A tryptophan on one of the target's strands was the landmark of this site, with a loop carrying an aspartate and a glycine just before it and an arginine on another loop nearby. The target was YjhB, a NUDIX-family ADP-ribose pyrophosphatase from Asanoa, possibly a single domain of it, and the binder was an 89-residue minibinder. Nothing here was measured: every structure and outcome was computed.

Target sequence: MTEFRPRRAARVLLVDDGERVLLFHGVDPARPAHDYWFTPGGGLSSGEAPAAGAVRELAEETGLVRGVADLGEPVFQETTEFPFDGVWYRQQQEFFLLRVPTWVVDTTGFDQVEQESITEHRWWSIEELERTKERYYPDVLTAVLRRVLGKD

Starting binder: SPGGYMEPYTKEEVQDIIRTYDDYWNGSEGDKLSPAERRRVYRRIYNRIMTFLGAYDSGLEKPELFTKEEIDRLREASRLLAKYLGIKQ

At the start, the binder's third helix and the loop after it met that tryptophan, Trp88, and the target's Asp85 and Gly86. The binder's N-terminal loop and first helix met the target's Arg31. Each design was made from the best one so far, the working design, and compared with it.

Following the swaps Y9L and G54A, the complex was predicted to be far less stable. In the binder's N-terminal loop, Tyr9 had rested against the target's Arg31, while the backbone of Gly54, in helix 3, had hydrogen-bonded to the target's Thr2. The variant could not be placed reliably, so there were no new contacts to read, and neither swap could be singled out.

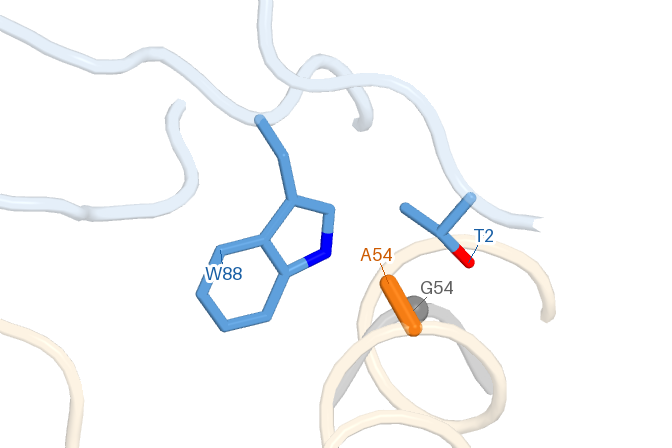
G54A beside the target's Thr2 and Trp88, with the old side chain gray, the new one orange and target residues blue. Each close-up shows one of several predicted models, with close polar atoms joined by dashes; the text goes by what most predictions agree on, which may be fewer bonds.

P2Y and N47M together greatly weakened predicted binding. Near the binder's N-terminus, Tyr2 reached the target's Arg7, Arg11, Phe82 and Phe84, where proline had touched only Phe84. In helix 3, however, Asn47 had hydrogen-bonded to both side chain and backbone of the target's Asp85, and methionine only grazed that loop. Those lost bonds were a plausible cause, though the pairing left it open.

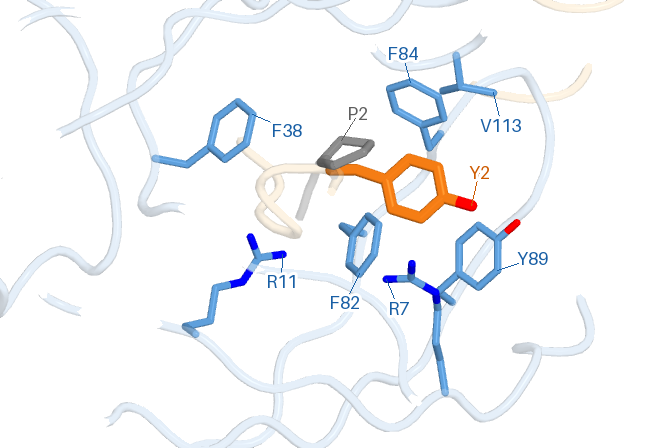
P2Y among target residues including Arg7, Arg11, Phe82 and Phe84.

According to the prediction, A55Q made the binder worse at holding the target. Glutamine lay against the target's Trp88 from helix 3, as alanine had, but the binder's Leu60 lost that ring and its Tyr5 lost a backbone hydrogen bond to the target's Tyr137. The longer side chain may have displaced its neighbours.

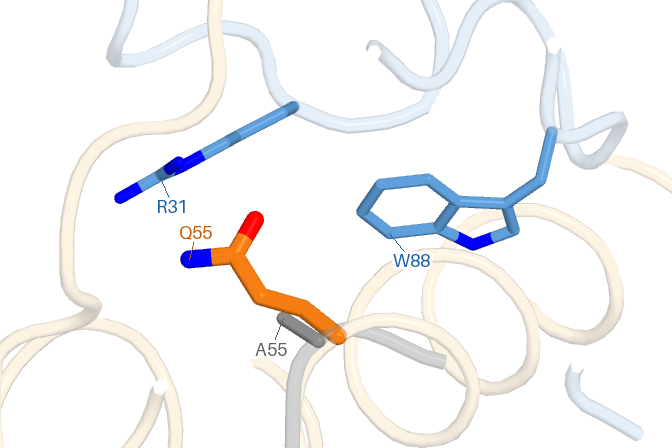
A55Q with the target's Arg31 and Trp88.

With G54L, the modelled complex was much less stable. Leucine leaned on the target's Thr2 and Trp88, but glycine's backbone bond to Thr2 disappeared, as did the bond from the binder's Thr51 to the target's Gly86. Added bulk probably kept helix 3 from seating as before.

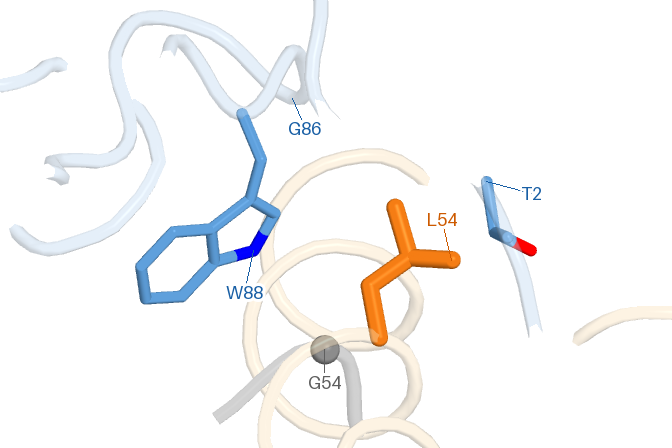
G54L with the target's Thr2, Gly86 and Trp88.

A55G and S58A together improved predicted binding. Both lay in helix 3: Gly55 now only brushed the target's Trp88, while Ala58 settled against the target's Phe4, which serine had scarcely reached. A methyl group suits an aromatic face better than a hydroxyl does, and glycine may have eased the fit, but their shares were not separated. This became the working design.

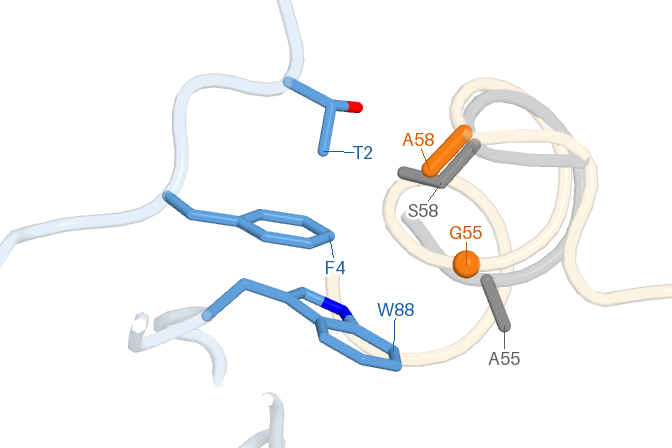
S58A and A55G with the target's Thr2, Phe4 and Trp88.

R44Q with G55R was predicted to leave the binder far worse at holding the target, and gave no trustworthy arrangement of the complex. By then the binder's Arg44, in helix 3, had no lasting contact. A long, charged side chain at 55, beside the target's Trp88, was therefore the likelier culprit, though it was not tested alone.

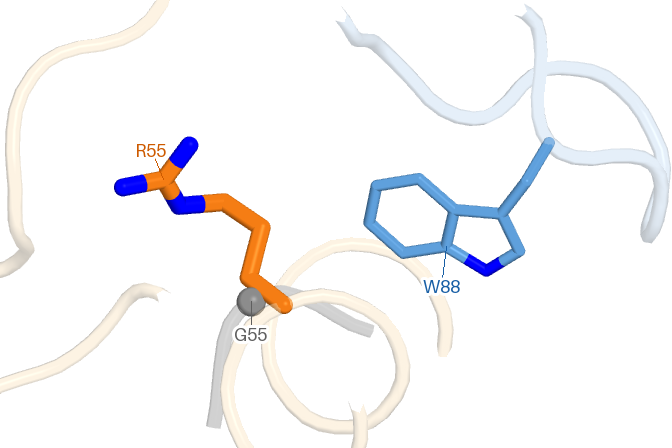
G55R beside the target's Trp88.

After S1P, the computed complex was about as stable as before. The binder's first residue gave up backbone hydrogen bonds to the target's Gly41, Glu61 and Glu114, kept one to Arg11, and nestled against Arg7, Phe82 and Phe84. The tip seemed able to trade polar contacts for nonpolar ones. The working design kept its serine.

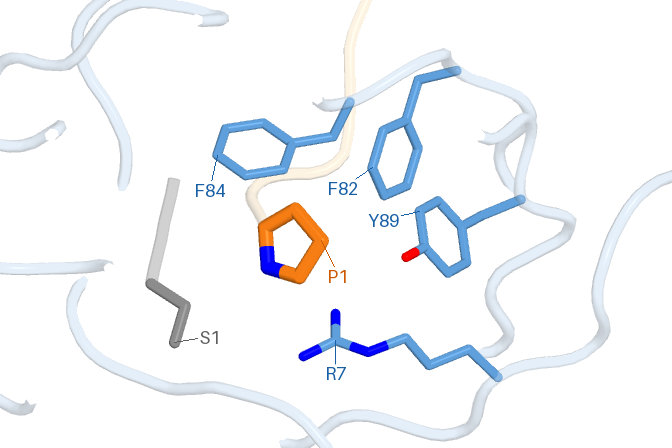
S1P with the target's Arg7, Phe82, Phe84 and Tyr89, the old binder laid onto the new pose.

G55N weakened binding in the model. Asparagine made a hydrogen bond to the target's Trp88, but the binder's Met6 came off that ring and its Asn47 lost the bond to the backbone of the target's Asp85. As with glutamine, a larger side chain here appeared to cost more nearby than it earned.

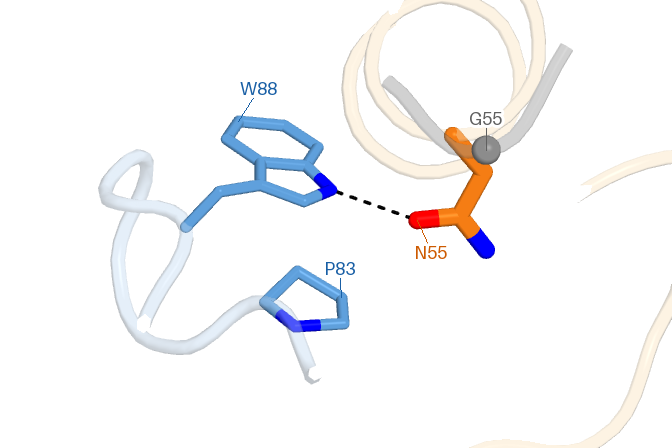
G55N with the target's Pro83 and Trp88.

By prediction, T51I and G54Q made the binder worse at holding the target. In helix 3, Thr51 had touched the target's Pro83 and hydrogen-bonded to Gly86 and Trp88; isoleucine, which lacks the hydroxyl, kept only Pro83. Gln54 bonded to the target's Thr2 and Trp88, yet the binder's Asn47 again lost its hold on the backbone of Asp85. Either swap could have unsettled the helix.

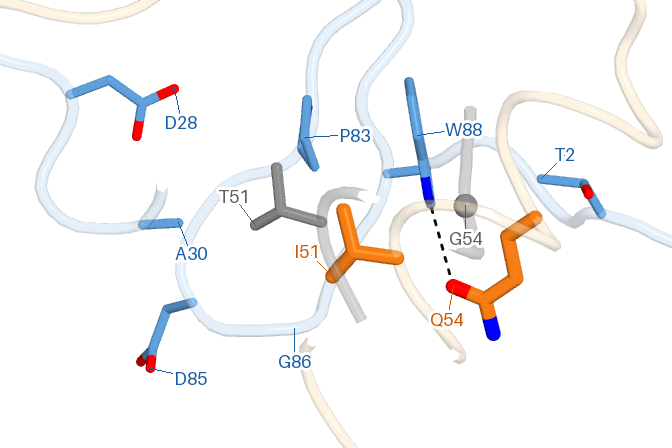
T51I and G54Q among target residues including Thr2, Pro83, Asp85, Gly86 and Trp88.

Following N47I, the complex was expected to be far less stable. Both kinds of hydrogen bond to the target's Asp85 vanished, and isoleucine hardly reached Ala30, Asp85 or Gly86. This single swap echoed the methionine design and suggested that the loop needed a polar partner, such as asparagine's amide.

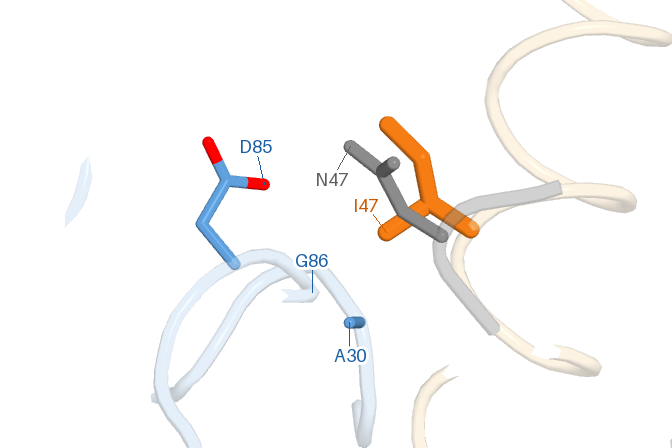
N47I with the target's Ala30, Asp85 and Gly86.

E13S reduced predicted binding. The binder's Glu13, in helix 1, had formed a salt bridge with the target's Arg31, whereas the short, neutral serine held nothing. No other contact changed, which pointed to the charge pair itself.

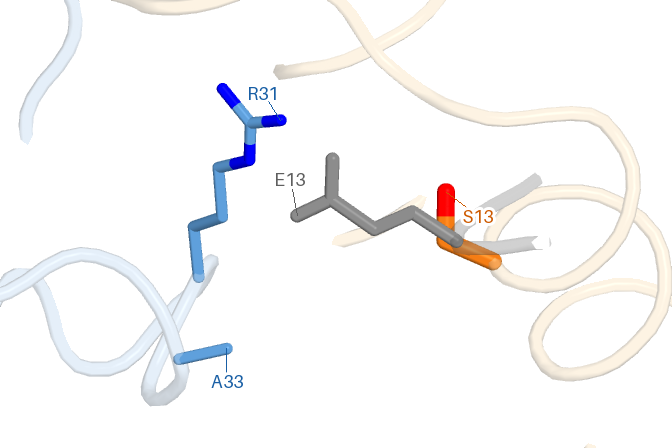
E13S with the target's Arg31 and Ala33.

According to the prediction, L60Y made the binder better at holding the target. From the loop after helix 3, leucine had touched only the target's Trp88. Tyrosine kept that contact, extended to Phe4 and Glu81, and hydrogen-bonded to Glu81. A ring with a polar tip seemed well matched to two aromatics and an acid, although the binder's Ser1 lost its bond to the target's Glu114. The swap joined A55G and S58A in the working design.

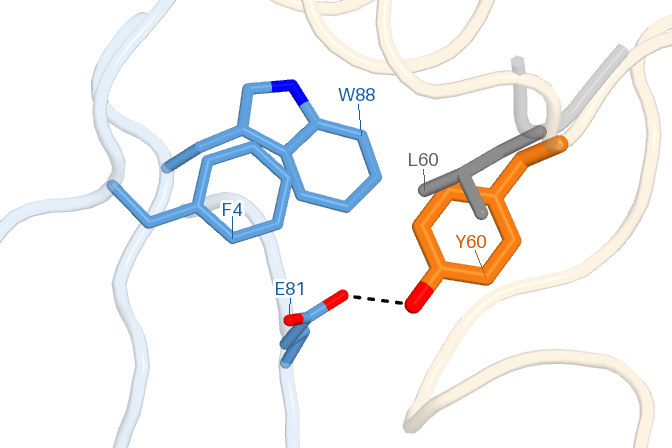
L60Y with the target's Phe4, Glu81 and Trp88.

With P8R and E13K, the predicted complex was less stable. The binder's N-terminal loop lost the backbone bond from position 8 to the target's Arg31, and Lys13 could not replace the salt bridge. The binder's Tyr5 also let go of the target's Glu78, Thr80 and Pro138. Two new positive charges near an arginine were probably unwelcome, though their effects could not be told apart.

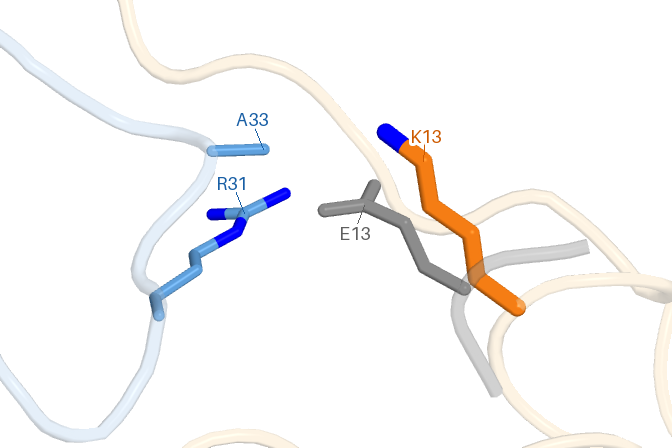
E13K with the target's Arg31 and Ala33.

E13R sharply weakened predicted binding, and no dependable binding position emerged. It put a like charge where the binder's glutamate had paired with the target's Arg31. Together with serine and lysine, it suggested that this position needed an acid.

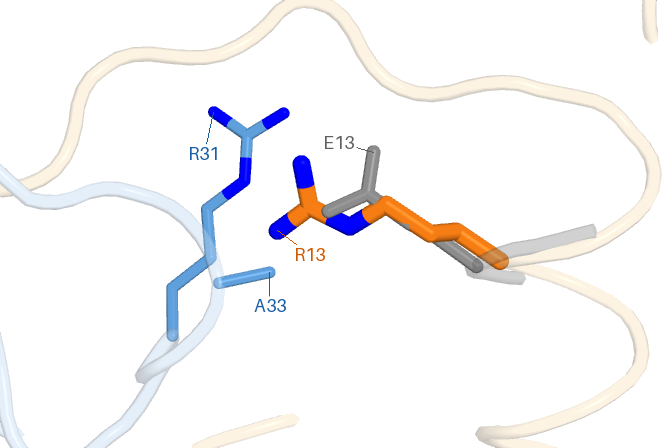
E13R with the target's Arg31 and Ala33, the variant laid onto the earlier design's pose.

In the model, K68Q left the binder no better or worse at holding the target. Neither lysine nor glutamine at this helix 4 position kept any contact with the target, and the swap was not carried forward.

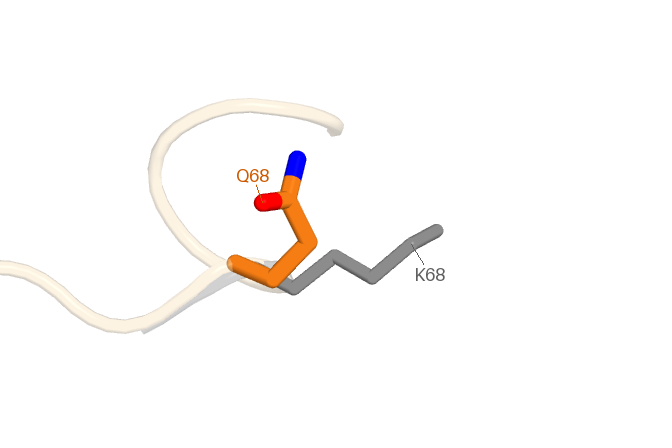
K68Q, with no target residue close enough to be drawn.

Following M6D, predicted stability was about the same. In the N-terminal loop, methionine had lain on the target's Trp88 and made a backbone bond to Tyr137. Aspartate left Trp88, formed a salt bridge with Arg135 and hydrogen-bonded to Tyr137, while the binder's Tyr5 lost contacts with the target's Glu78, Thr80 and Tyr137. Gains and losses apparently cancelled, and methionine stayed.

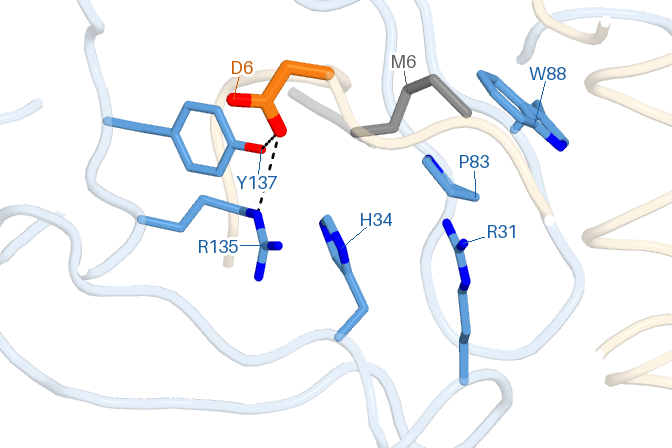
M6D among target residues including Trp88, Arg135 and Tyr137.

P8Y and T51A together weakened computed binding. The binder's Tyr8 preserved the backbone bond to the target's Arg31. Ala51 kept its backbone bond to the target's Trp88 but lost Pro83 and the hydrogen bond to Gly86. The visible losses lay at 51, although no design isolated that swap.

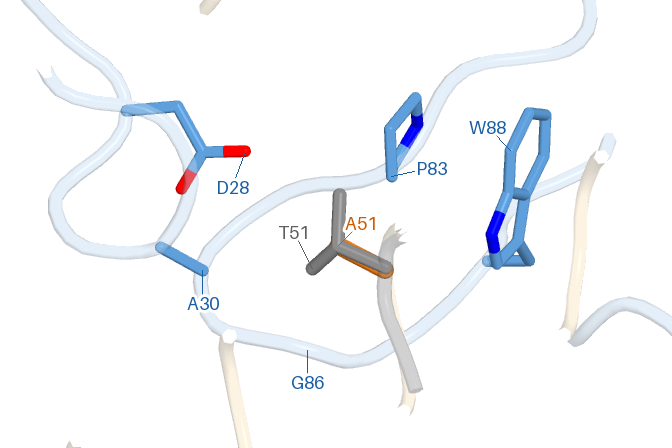
T51A among target residues including Pro83, Gly86 and Trp88.

The best design overall carried A55G, S58A and L60Y. It was predicted to bind far better than the starting binder, with a confidently modelled interface.

Final binder: SPGGYMEPYTKEEVQDIIRTYDDYWNGSEGDKLSPAERRRVYRRIYNRIMTFLGGYDAGYEKPELFTKEEIDRLREASRLLAKYLGIKQ

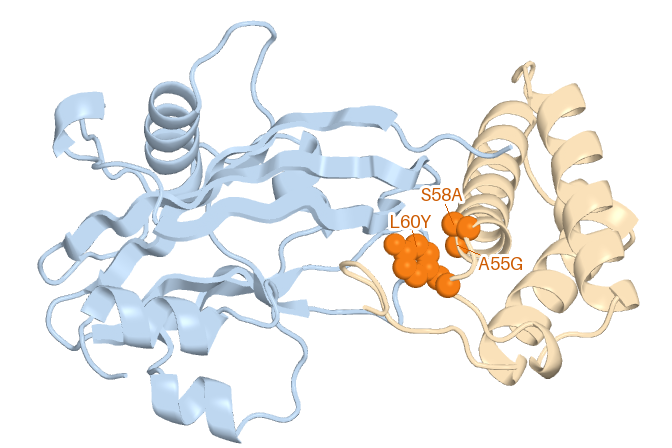
The whole final complex, target pale blue and binder pale orange, with side chains that differ from the start as orange spheres.

The predictions favored a binder that sat close to the target's Trp88 without crowding it. That meant glycine at binder position 54 and very little side chain at 55, with glycine there supported only alongside Ala58, which met the target's Phe4. Bulk paid off at 60, where tyrosine spanned the target's Phe4, Glu81 and Trp88. On the target's Asp85 and Gly86, the models favored small polar side chains: asparagine at 47 and, less firmly, threonine at 51.

At the target's Arg31 they favored an acid at binder position 13, accompanied by Tyr9 and the backbones of Glu7 and Pro8. The binder's Glu7 also paired with the target's Arg135, and its Tyr5 hydrogen-bonded to the target's Glu78 and Gln93 while lying among Phe82, Tyr137 and Pro138, though neither residue was swapped. Binder positions 1, 6 and 68 each tolerated the one change tried. The predictions argued against larger side chains at 54 and 55, nonpolar replacements at 47 and probably 51, and loss or reversal of the negative charge at 13.